Scientist: The target is the U6 snRNA-associated Sm-like protein LSm1 from Microsporidia: MNSTLSGTKDYEIFLDNHVVIYLHDGRYMYGVLRSFDQFNNITLEQTVCRIFVGDEYAERRLGLYIIRGENIILIGVSRIKLRDLVKRDYEYVENKLTEVCQNRKI

The starting design is a 73-residue minibinder: GKKKIRYIWLVNVSKLTRETAENLIEDLKRELKYLDLPEEIRAIAEKIIAQLEKFLNGEPVPPEIKVEVEEEN

This is the structural model for those sequences.
């Protein structure tokens, strides 16, 4: 049921901070954390979902977004700048990731 | 506030599988290569990679990986 290991004290550091979140399905979420609960469900504002393949990336703006704590593998305070990457359409990078996963046979 | 923690990163090890740990390591290495990250965040990512490699090798790893960087004065 409640399998969260992090105490809520650490999540207080994230409040009103820029965070990066790595989800179990391989997506990265970036945004400003506005709330959390005892299950580490969080609310982000100005949320951007980013996916990466090599030196290419895509992003999708999601605005106000809720992330369930059970899907969070990694969370960290971050202020990332994407200077040396090539931005592509989301579907392009998504399809390329699917091809890479199939070549690895999972 | 009370503490001057500039950066903190948490990994919930209980949510990892071997596959997700391998994927996270690959993704962190790719980000280290291609993103313009602050030096402190690079150091955090490298420490997290090292802990994930221990997890994959069957070595003891805490249920939560926590890496902090304090503010410089």
């Amino acid at each position: 049921m409640n399998s969260t290991l992090s105490g809520t004290k650490d999540y207080e550091i994230f409040l009103d901070n820029h965070v990066v979140i790595y989800l179990h399905d391989g997506r990265y979420m970036y945004g400003v954390l506005r709330s959390f609960d005892q299950f580490n469900n969080i609310t982000l504002e100005q949320t951007v979902c980013r996916i990466f393949v090599g030196d290419e990336y895509a992003e999708r703006r999601l605005g106000l977004y809720i992330i369930r704590g059970e899907n969070i593998i990694l969370i960290g305070v971050s202020r990332i700048k994407l200077r040396d990457l090539v931005k592509r359409d989301y579907e392009y990078v998504e399809n390329k990731l699917t091809e890479v996963c199939q070549n690895r046979k999972i | 506030g009370k503490k001057k923690i500039r950066y903190i990163w948490l990994v919930n090890v209980s949510k990892l599988t071997r596959e997700t740990a391998e994927n996270l390591i690959e993704d962190l290495k790719r980000e280290l290569k291609y993103l313009d990250l602050p030096e402190e965040i690079r150091a955090i990512a490298e420490k997290i990679i090292a802990q994930l490699e221990k997890f994959l090798n069957g070595e003891p790893v805490p249920p939560e990986i926590k890496v902090e960087v304090e503010e410089e004065n």

Where does it sit?

Colleague: All structures and changes in binding here are computed, not measured. The binder's first strand pairs with the target strand running from I73 to V77. Binder I8 and L10 face target F14, while W9 lies against target V20, L74 and G76. The binder's first helix covers target Y22 and Y28, and its second strand passes target D10.

Scientist: Does L10->I with E64->Q show enhanced affinity over the start?

Colleague: Yes, predicted affinity is enhanced, and this becomes the working design. Binder I10 keeps the backbone bond to target I75 and the contact with F14, trading Y11 for D10. Q64 gives up its contacts with target L5 and S6, but also removes a negative charge near D10. Relieved repulsion may help, though neither substitution is tested alone.

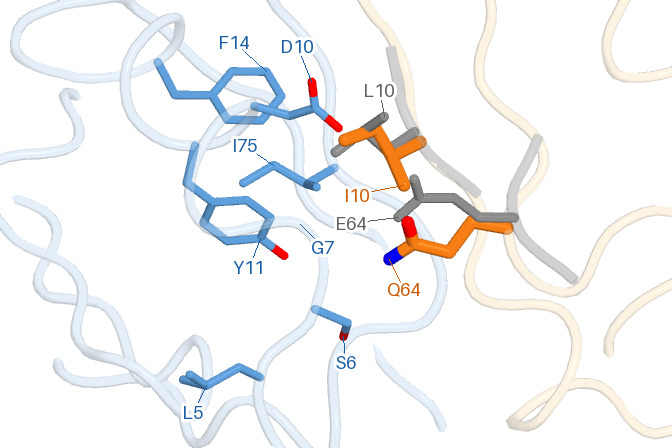
L10->I and E64->Q near target S6, D10, Y11, F14 and I75, with old side chains gray, new ones orange and target residues blue. Throughout, dashed lines are the polar contacts of just the one model drawn; the description keeps to bonds found in a majority of the models.

Scientist: Does R6->P with L35->G retain less affinity than the working design?

Colleague: No, it is predicted to retain about the same, so neither is kept. Binder position 6 goes from grazing target V77 to resting on I13, while the loop glycine loses leucine's contacts with target I80 and L85. Those may be dispensable, or the changes may offset each other.

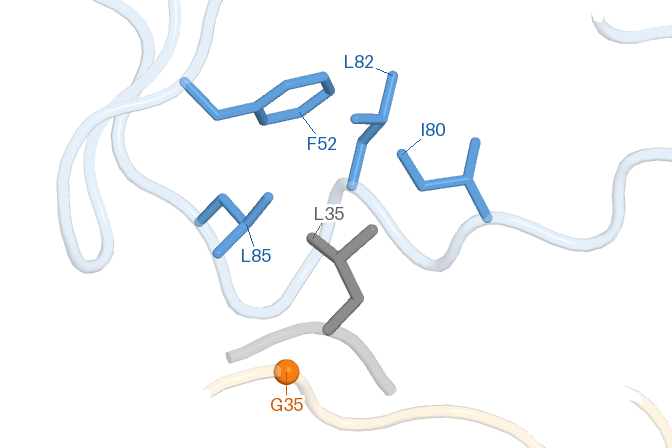
L35->G beside target F52, I80, L82 and L85.

Scientist: Which binds more tightly, Y7->E with K15->A or the working design?

Colleague: The working design, by prediction. Binder E7 still touches target V77 but loses tyrosine's contact with R79. In the loop, K15 lies against target E70 and hydrogen-bonds to the G69 backbone, and alanine is too short for either. Binder W9 also loses its bond to target V77.

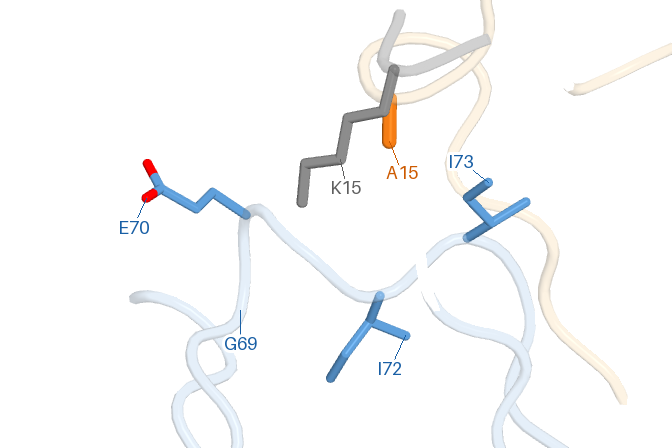
K15->A near target G69, E70, I72 and I73.

Scientist: Is the design with W9->L, Y34->L and K66->R a gain, a loss or neutral?

Colleague: A large predicted loss. Binder L9 reaches only target L74, without tryptophan's broad ring or the NH that bonds to the V77 backbone. L34 keeps target D55 but loses G54 and L85, while R66 preserves the salt bridge to D10. The missing aromatic rings seem the likelier cause.

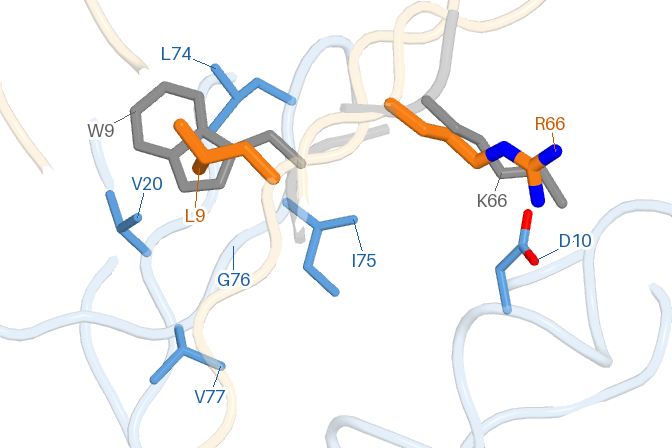
W9->L and K66->R with target D10, V20, L74, G76 and V77.

Scientist: Better, worse or a tie for I8->F, D27->M and I48->R?

Colleague: Far worse, as modelled. Binder F8 keeps its strand pairing but loses contact with target D10, and M27 cannot make aspartate's hydrogen bond to target Y28. Position 48 hardly meets the target, so arginine there might instead disturb the binder's own core.

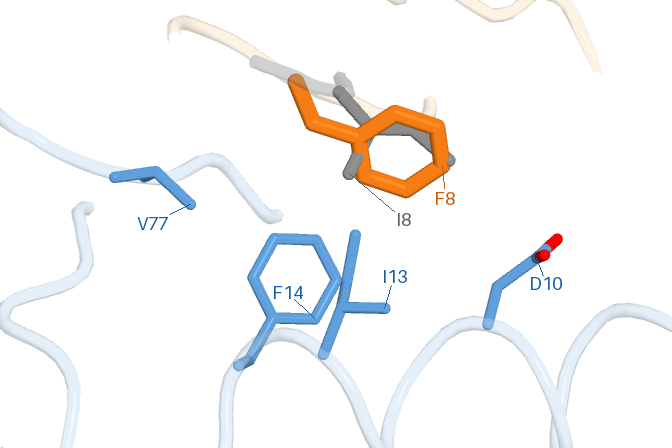
I8->F among target D10, I13, F14 and V77.

Scientist: Does W9->D with P38->D enhance affinity?

Colleague: No, predicted affinity is diminished. Binder D9 finds a salt bridge to target R79 but abandons V20, L74 and G76, and D38 loses proline's contact with R79. A charge pair appears to be poor compensation for uncovering a nonpolar patch.

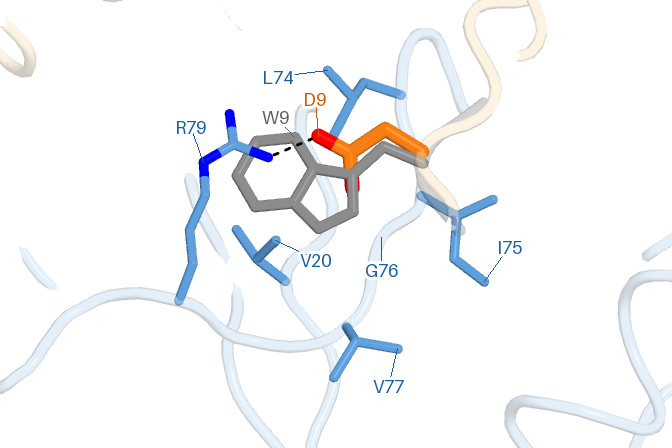
W9->D with target V20, L74, G76, V77 and R79.

Scientist: Does the design with R6->N, L35->I and P38->K retain less affinity?

Colleague: Yes, less is predicted. Binder position 6 stays marginal, I35 keeps target I80 but not L85, and both position 38 and Y7 lose target R79. Lysine may be unwelcome near that arginine, or the loop may need proline's stiffness.

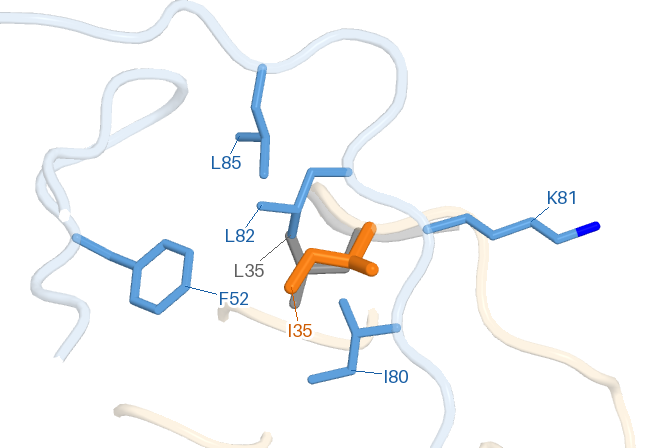
L35->I beside target F52, I80 and L85.

Scientist: Compare R6->F, Y7->L and W9->R with the working design. Which binds more tightly?

Colleague: The working design, by a wide predicted margin. The variant has no reliable bound arrangement, so its contacts cannot be read. Plausibly, removing both aromatics from the binder's pairing strand, and offering a charge to nonpolar target V20 and L74, undermines docking.

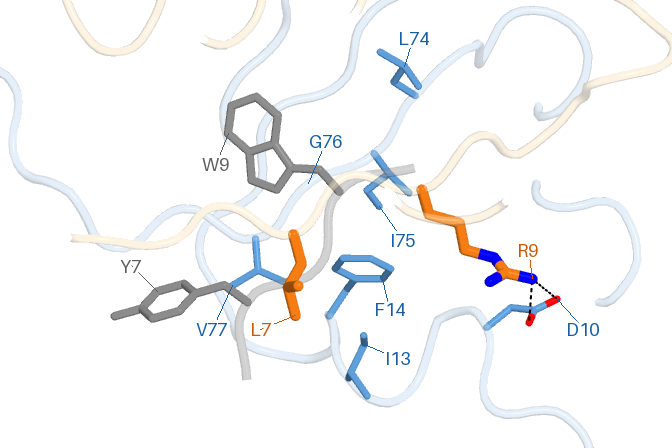
W9->R and Y7->L with target F14, L74, G76 and V77.

Scientist: Gain, loss or neutral for N12->G, L16->F and E26->R?

Colleague: A large computed loss, again without a trustworthy placement. In the working design, binder N12 bonds to the backbone of target I72 and I73, L16 rests on I73, and E26 only brushes R104. Glycine might loosen the strand's end, or phenylalanine crowd it.

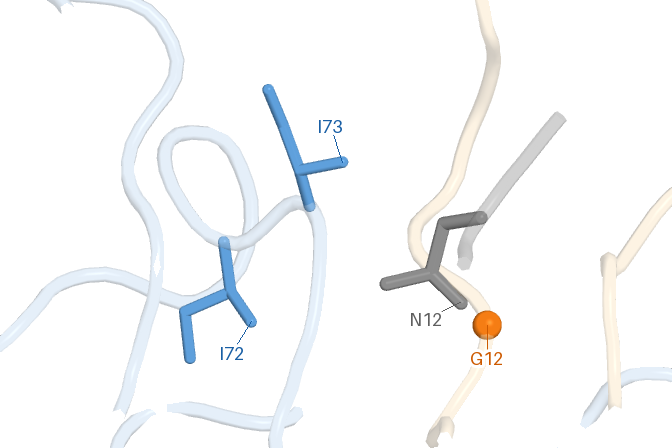
N12->G beside target I72 and I73.

Scientist: How would you tag E26->D, I41->V and Q64->N: better, worse or tie?

Colleague: Worse, in the prediction. Each shortens a binder side chain that has little or no target contact. Binder N12 loses its bond to target I72, but the contacts do not really explain the result.

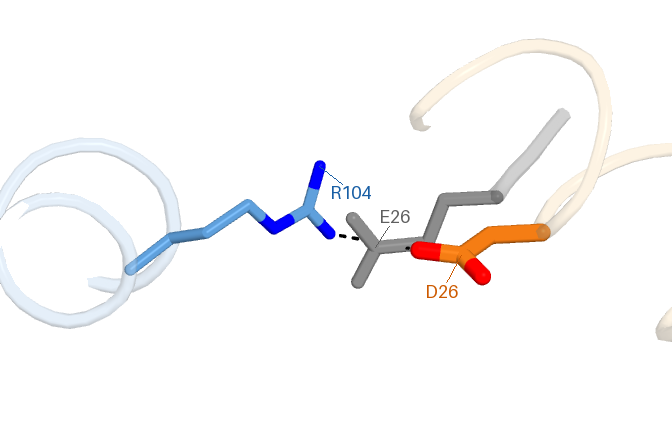
E26->D near target R104.

Scientist: Is affinity enhanced with W9->L and N12->D?

Colleague: No, it is predicted to fall sharply. Binder L9 touches target L74 and G76 but loses V20 and the V77 hydrogen bond. D12 still pairs with target I73 but loses the bond to I72, probably because aspartate lacks asparagine's NH2 donor.

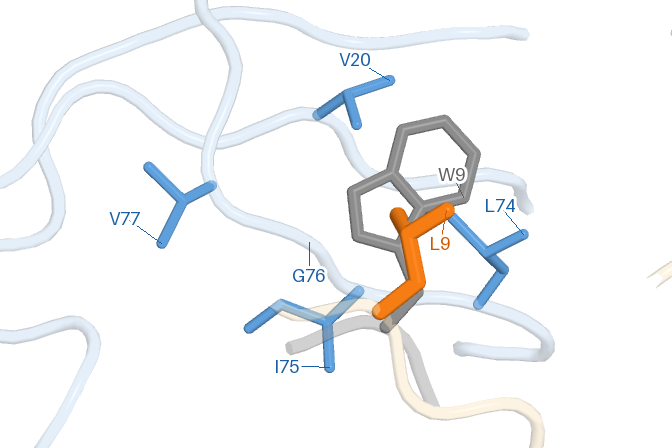
W9->L against target V20, L74, G76 and V77.

Scientist: Do W9->V, N23->D and D27->M leave less affinity?

Colleague: Yes, much less is expected. Small binder V9 reaches only target L74. D23 gains a hydrogen bond to target Y22, while M27 loses the one to Y28. Nonpolar character alone seems insufficient at position 9.

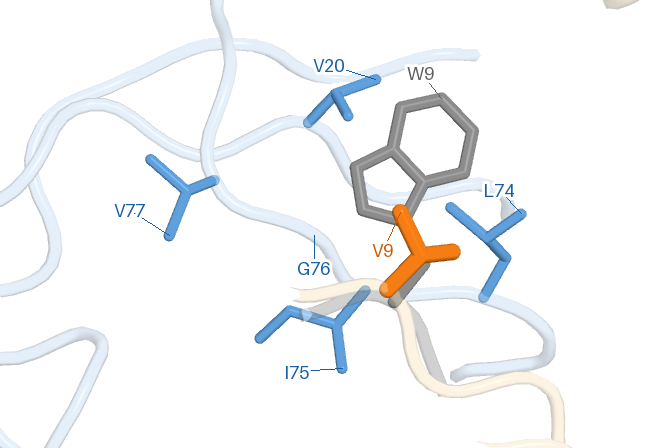
W9->V against target V20, L74, G76 and V77.

Scientist: Which is tighter, the working design or one with E26->Y, I48->Y and E68->L?

Colleague: The working design is predicted to be. None of the new side chains holds a target contact, and the old ones contributed little directly. Yet binder Y7, I8 and W9 lose target V77, D10 and V20 respectively, suggesting an indirect shift of the strand.

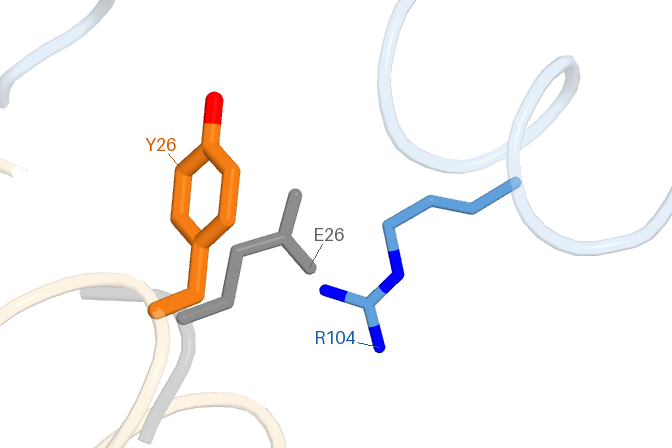
E26->Y near target R104.

Scientist: Would you label R6->V, V11->Y and P38->W a gain, a loss or neutral?

Colleague: A large predicted loss, with no dependable bound structure. In the working design, binder V11 sits against target L74 and P38 against R79, while R6 is peripheral. The bulky rings may not fit, but that is only an inference.

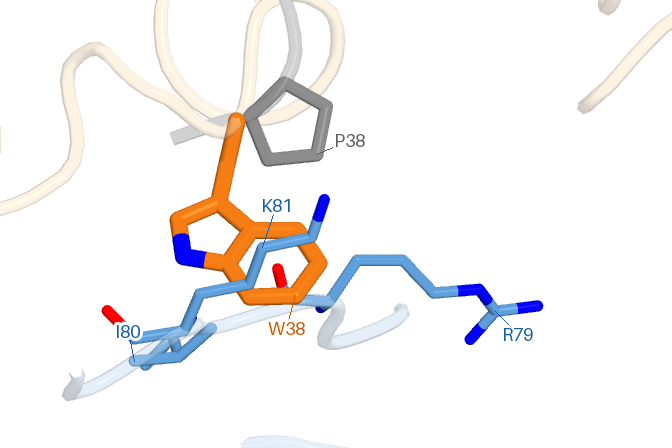
P38->W, laid onto the earlier design's pose, near target R79, I80 and K81.

Scientist: Better, worse or tie with N12->Y, D27->E and Y34->T?

Colleague: The prediction is worse. Binder Y12 keeps the strand pairing but now leans on target I72 instead of hydrogen-bonding to it. The longer E27 loses target Y28, and T34 is too small to cover G54, D55 and L85 as tyrosine does.

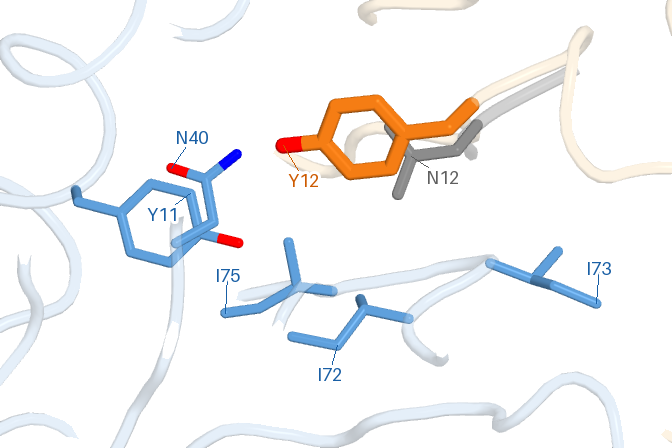
N12->Y near target Y11, N40, I72 and I73.

Scientist: Do L16->I, R30->Y and Y34->G give enhanced affinity?

Colleague: No, computed affinity is diminished. Binder I16 keeps target I73, and Y30 adds contact with F52 and a hydrogen bond to the G54 backbone. However, G34 gives up nearly all of tyrosine's contacts and may weaken the binder's helix, possibly masking a benefit from Y30.

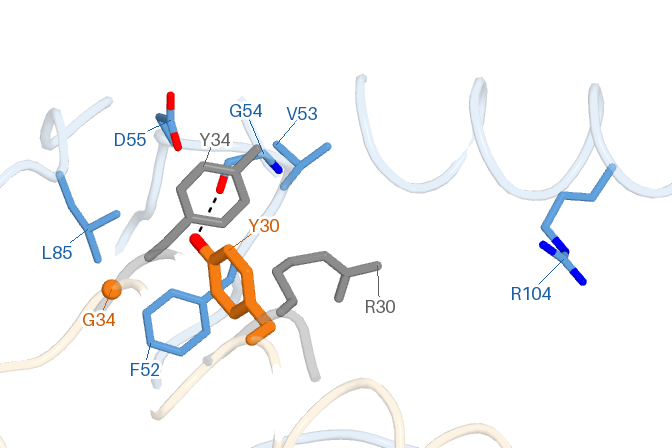
R30->Y and Y34->G near target F52, G54, D55 and L85.

Scientist: Does L35->G with D36->E retain less affinity?

Colleague: No, about the same is predicted, and the working design stays. Binder G35 again loses target I80 and L85, while position 36 goes from skimming K81 to skimming R83. With a different partner substitution giving the same outcome, the leucine looks dispensable.

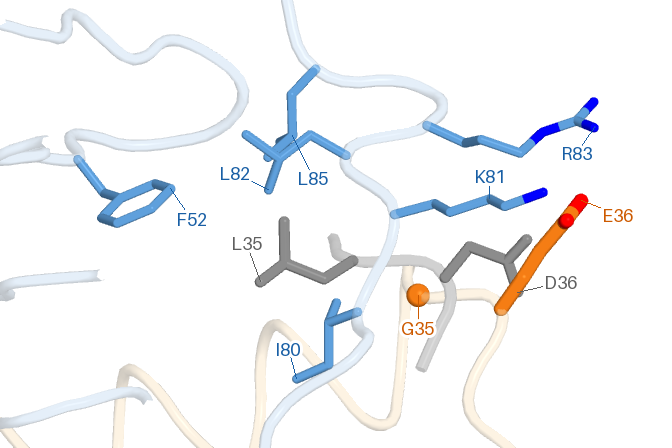
L35->G and D36->E near target I80, K81, R83 and L85.

Scientist: Which binds more tightly, the working design or one with T20->I, I41->Q and Q64->K?

Colleague: The variant is predicted to, so all three are kept. Binder I20 holds target I73 and extends to H24. Where isoleucine hardly reaches target V77, Q41 hydrogen-bonds to S78 and the R79 backbone. K64 forms a salt bridge with target D10, which Q64 cannot. Binder D36 also gains a backbone bond to target K81. Each substitution adds contact, so the credit cannot be divided.

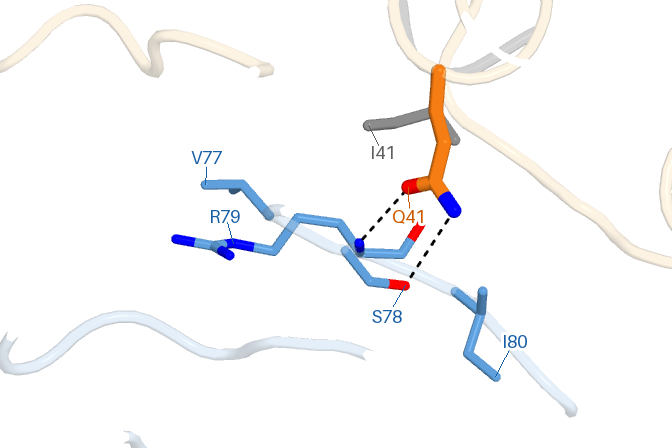
I41->Q beside target V77, S78, R79 and I80.

Scientist: Which design is best overall?

Colleague: That one, with a confidently modelled interface and better predicted binding than the start. It carries L10->I, T20->I, I41->Q and E64->K: GKKKIRYIWIVNVSKLTREIAENLIEDLKRELKYLDLPEEQRAIAEKIIAQLEKFLNGEPVPPKIKVEVEEEN

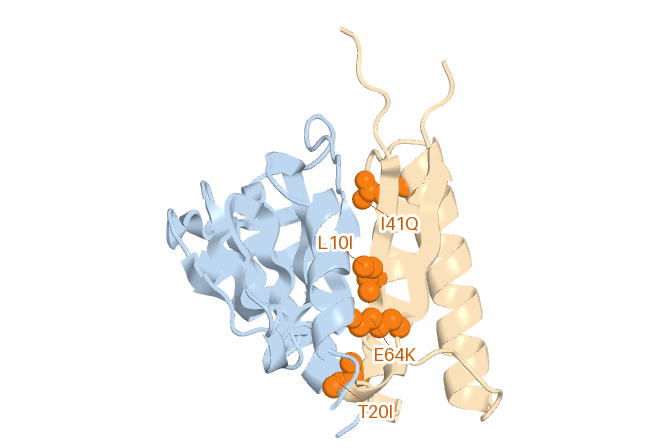
The final complex, with the target pale blue, the binder pale orange and side chains that differ from the start as orange spheres.

Scientist: So what does this target want from a binder?

Colleague: The predictions favor a strand paired with target I73, I75 and V77. On that strand, they favor isoleucines at binder positions 8 and 10 facing the target helix at I13 and F14, tyrosine at 7, compact valine at 11, and asparagine at 12 bonding to target I72. Tryptophan at 9 has the most consistent support: it covers target V20, L74 and G76 while bonding to V77, and every design replacing it fares worse.

Around the strand, they favor binder K15 by target E70, nonpolar I20 at H24 and I73, D27 bonding to Y28, aromatic Y34 over G54 and D55, and P38 and polar Q41 by S78 and R79. Lysines at binder positions 64 and 66 suit acidic target D10, while binder position 35 tolerates glycine.

They argue against shrinking or charging W9, shrinking Y34, replacing N12 or P38, and putting large polar side chains at 48. Since the substitutions all come in groups, each of these preferences remains an inference.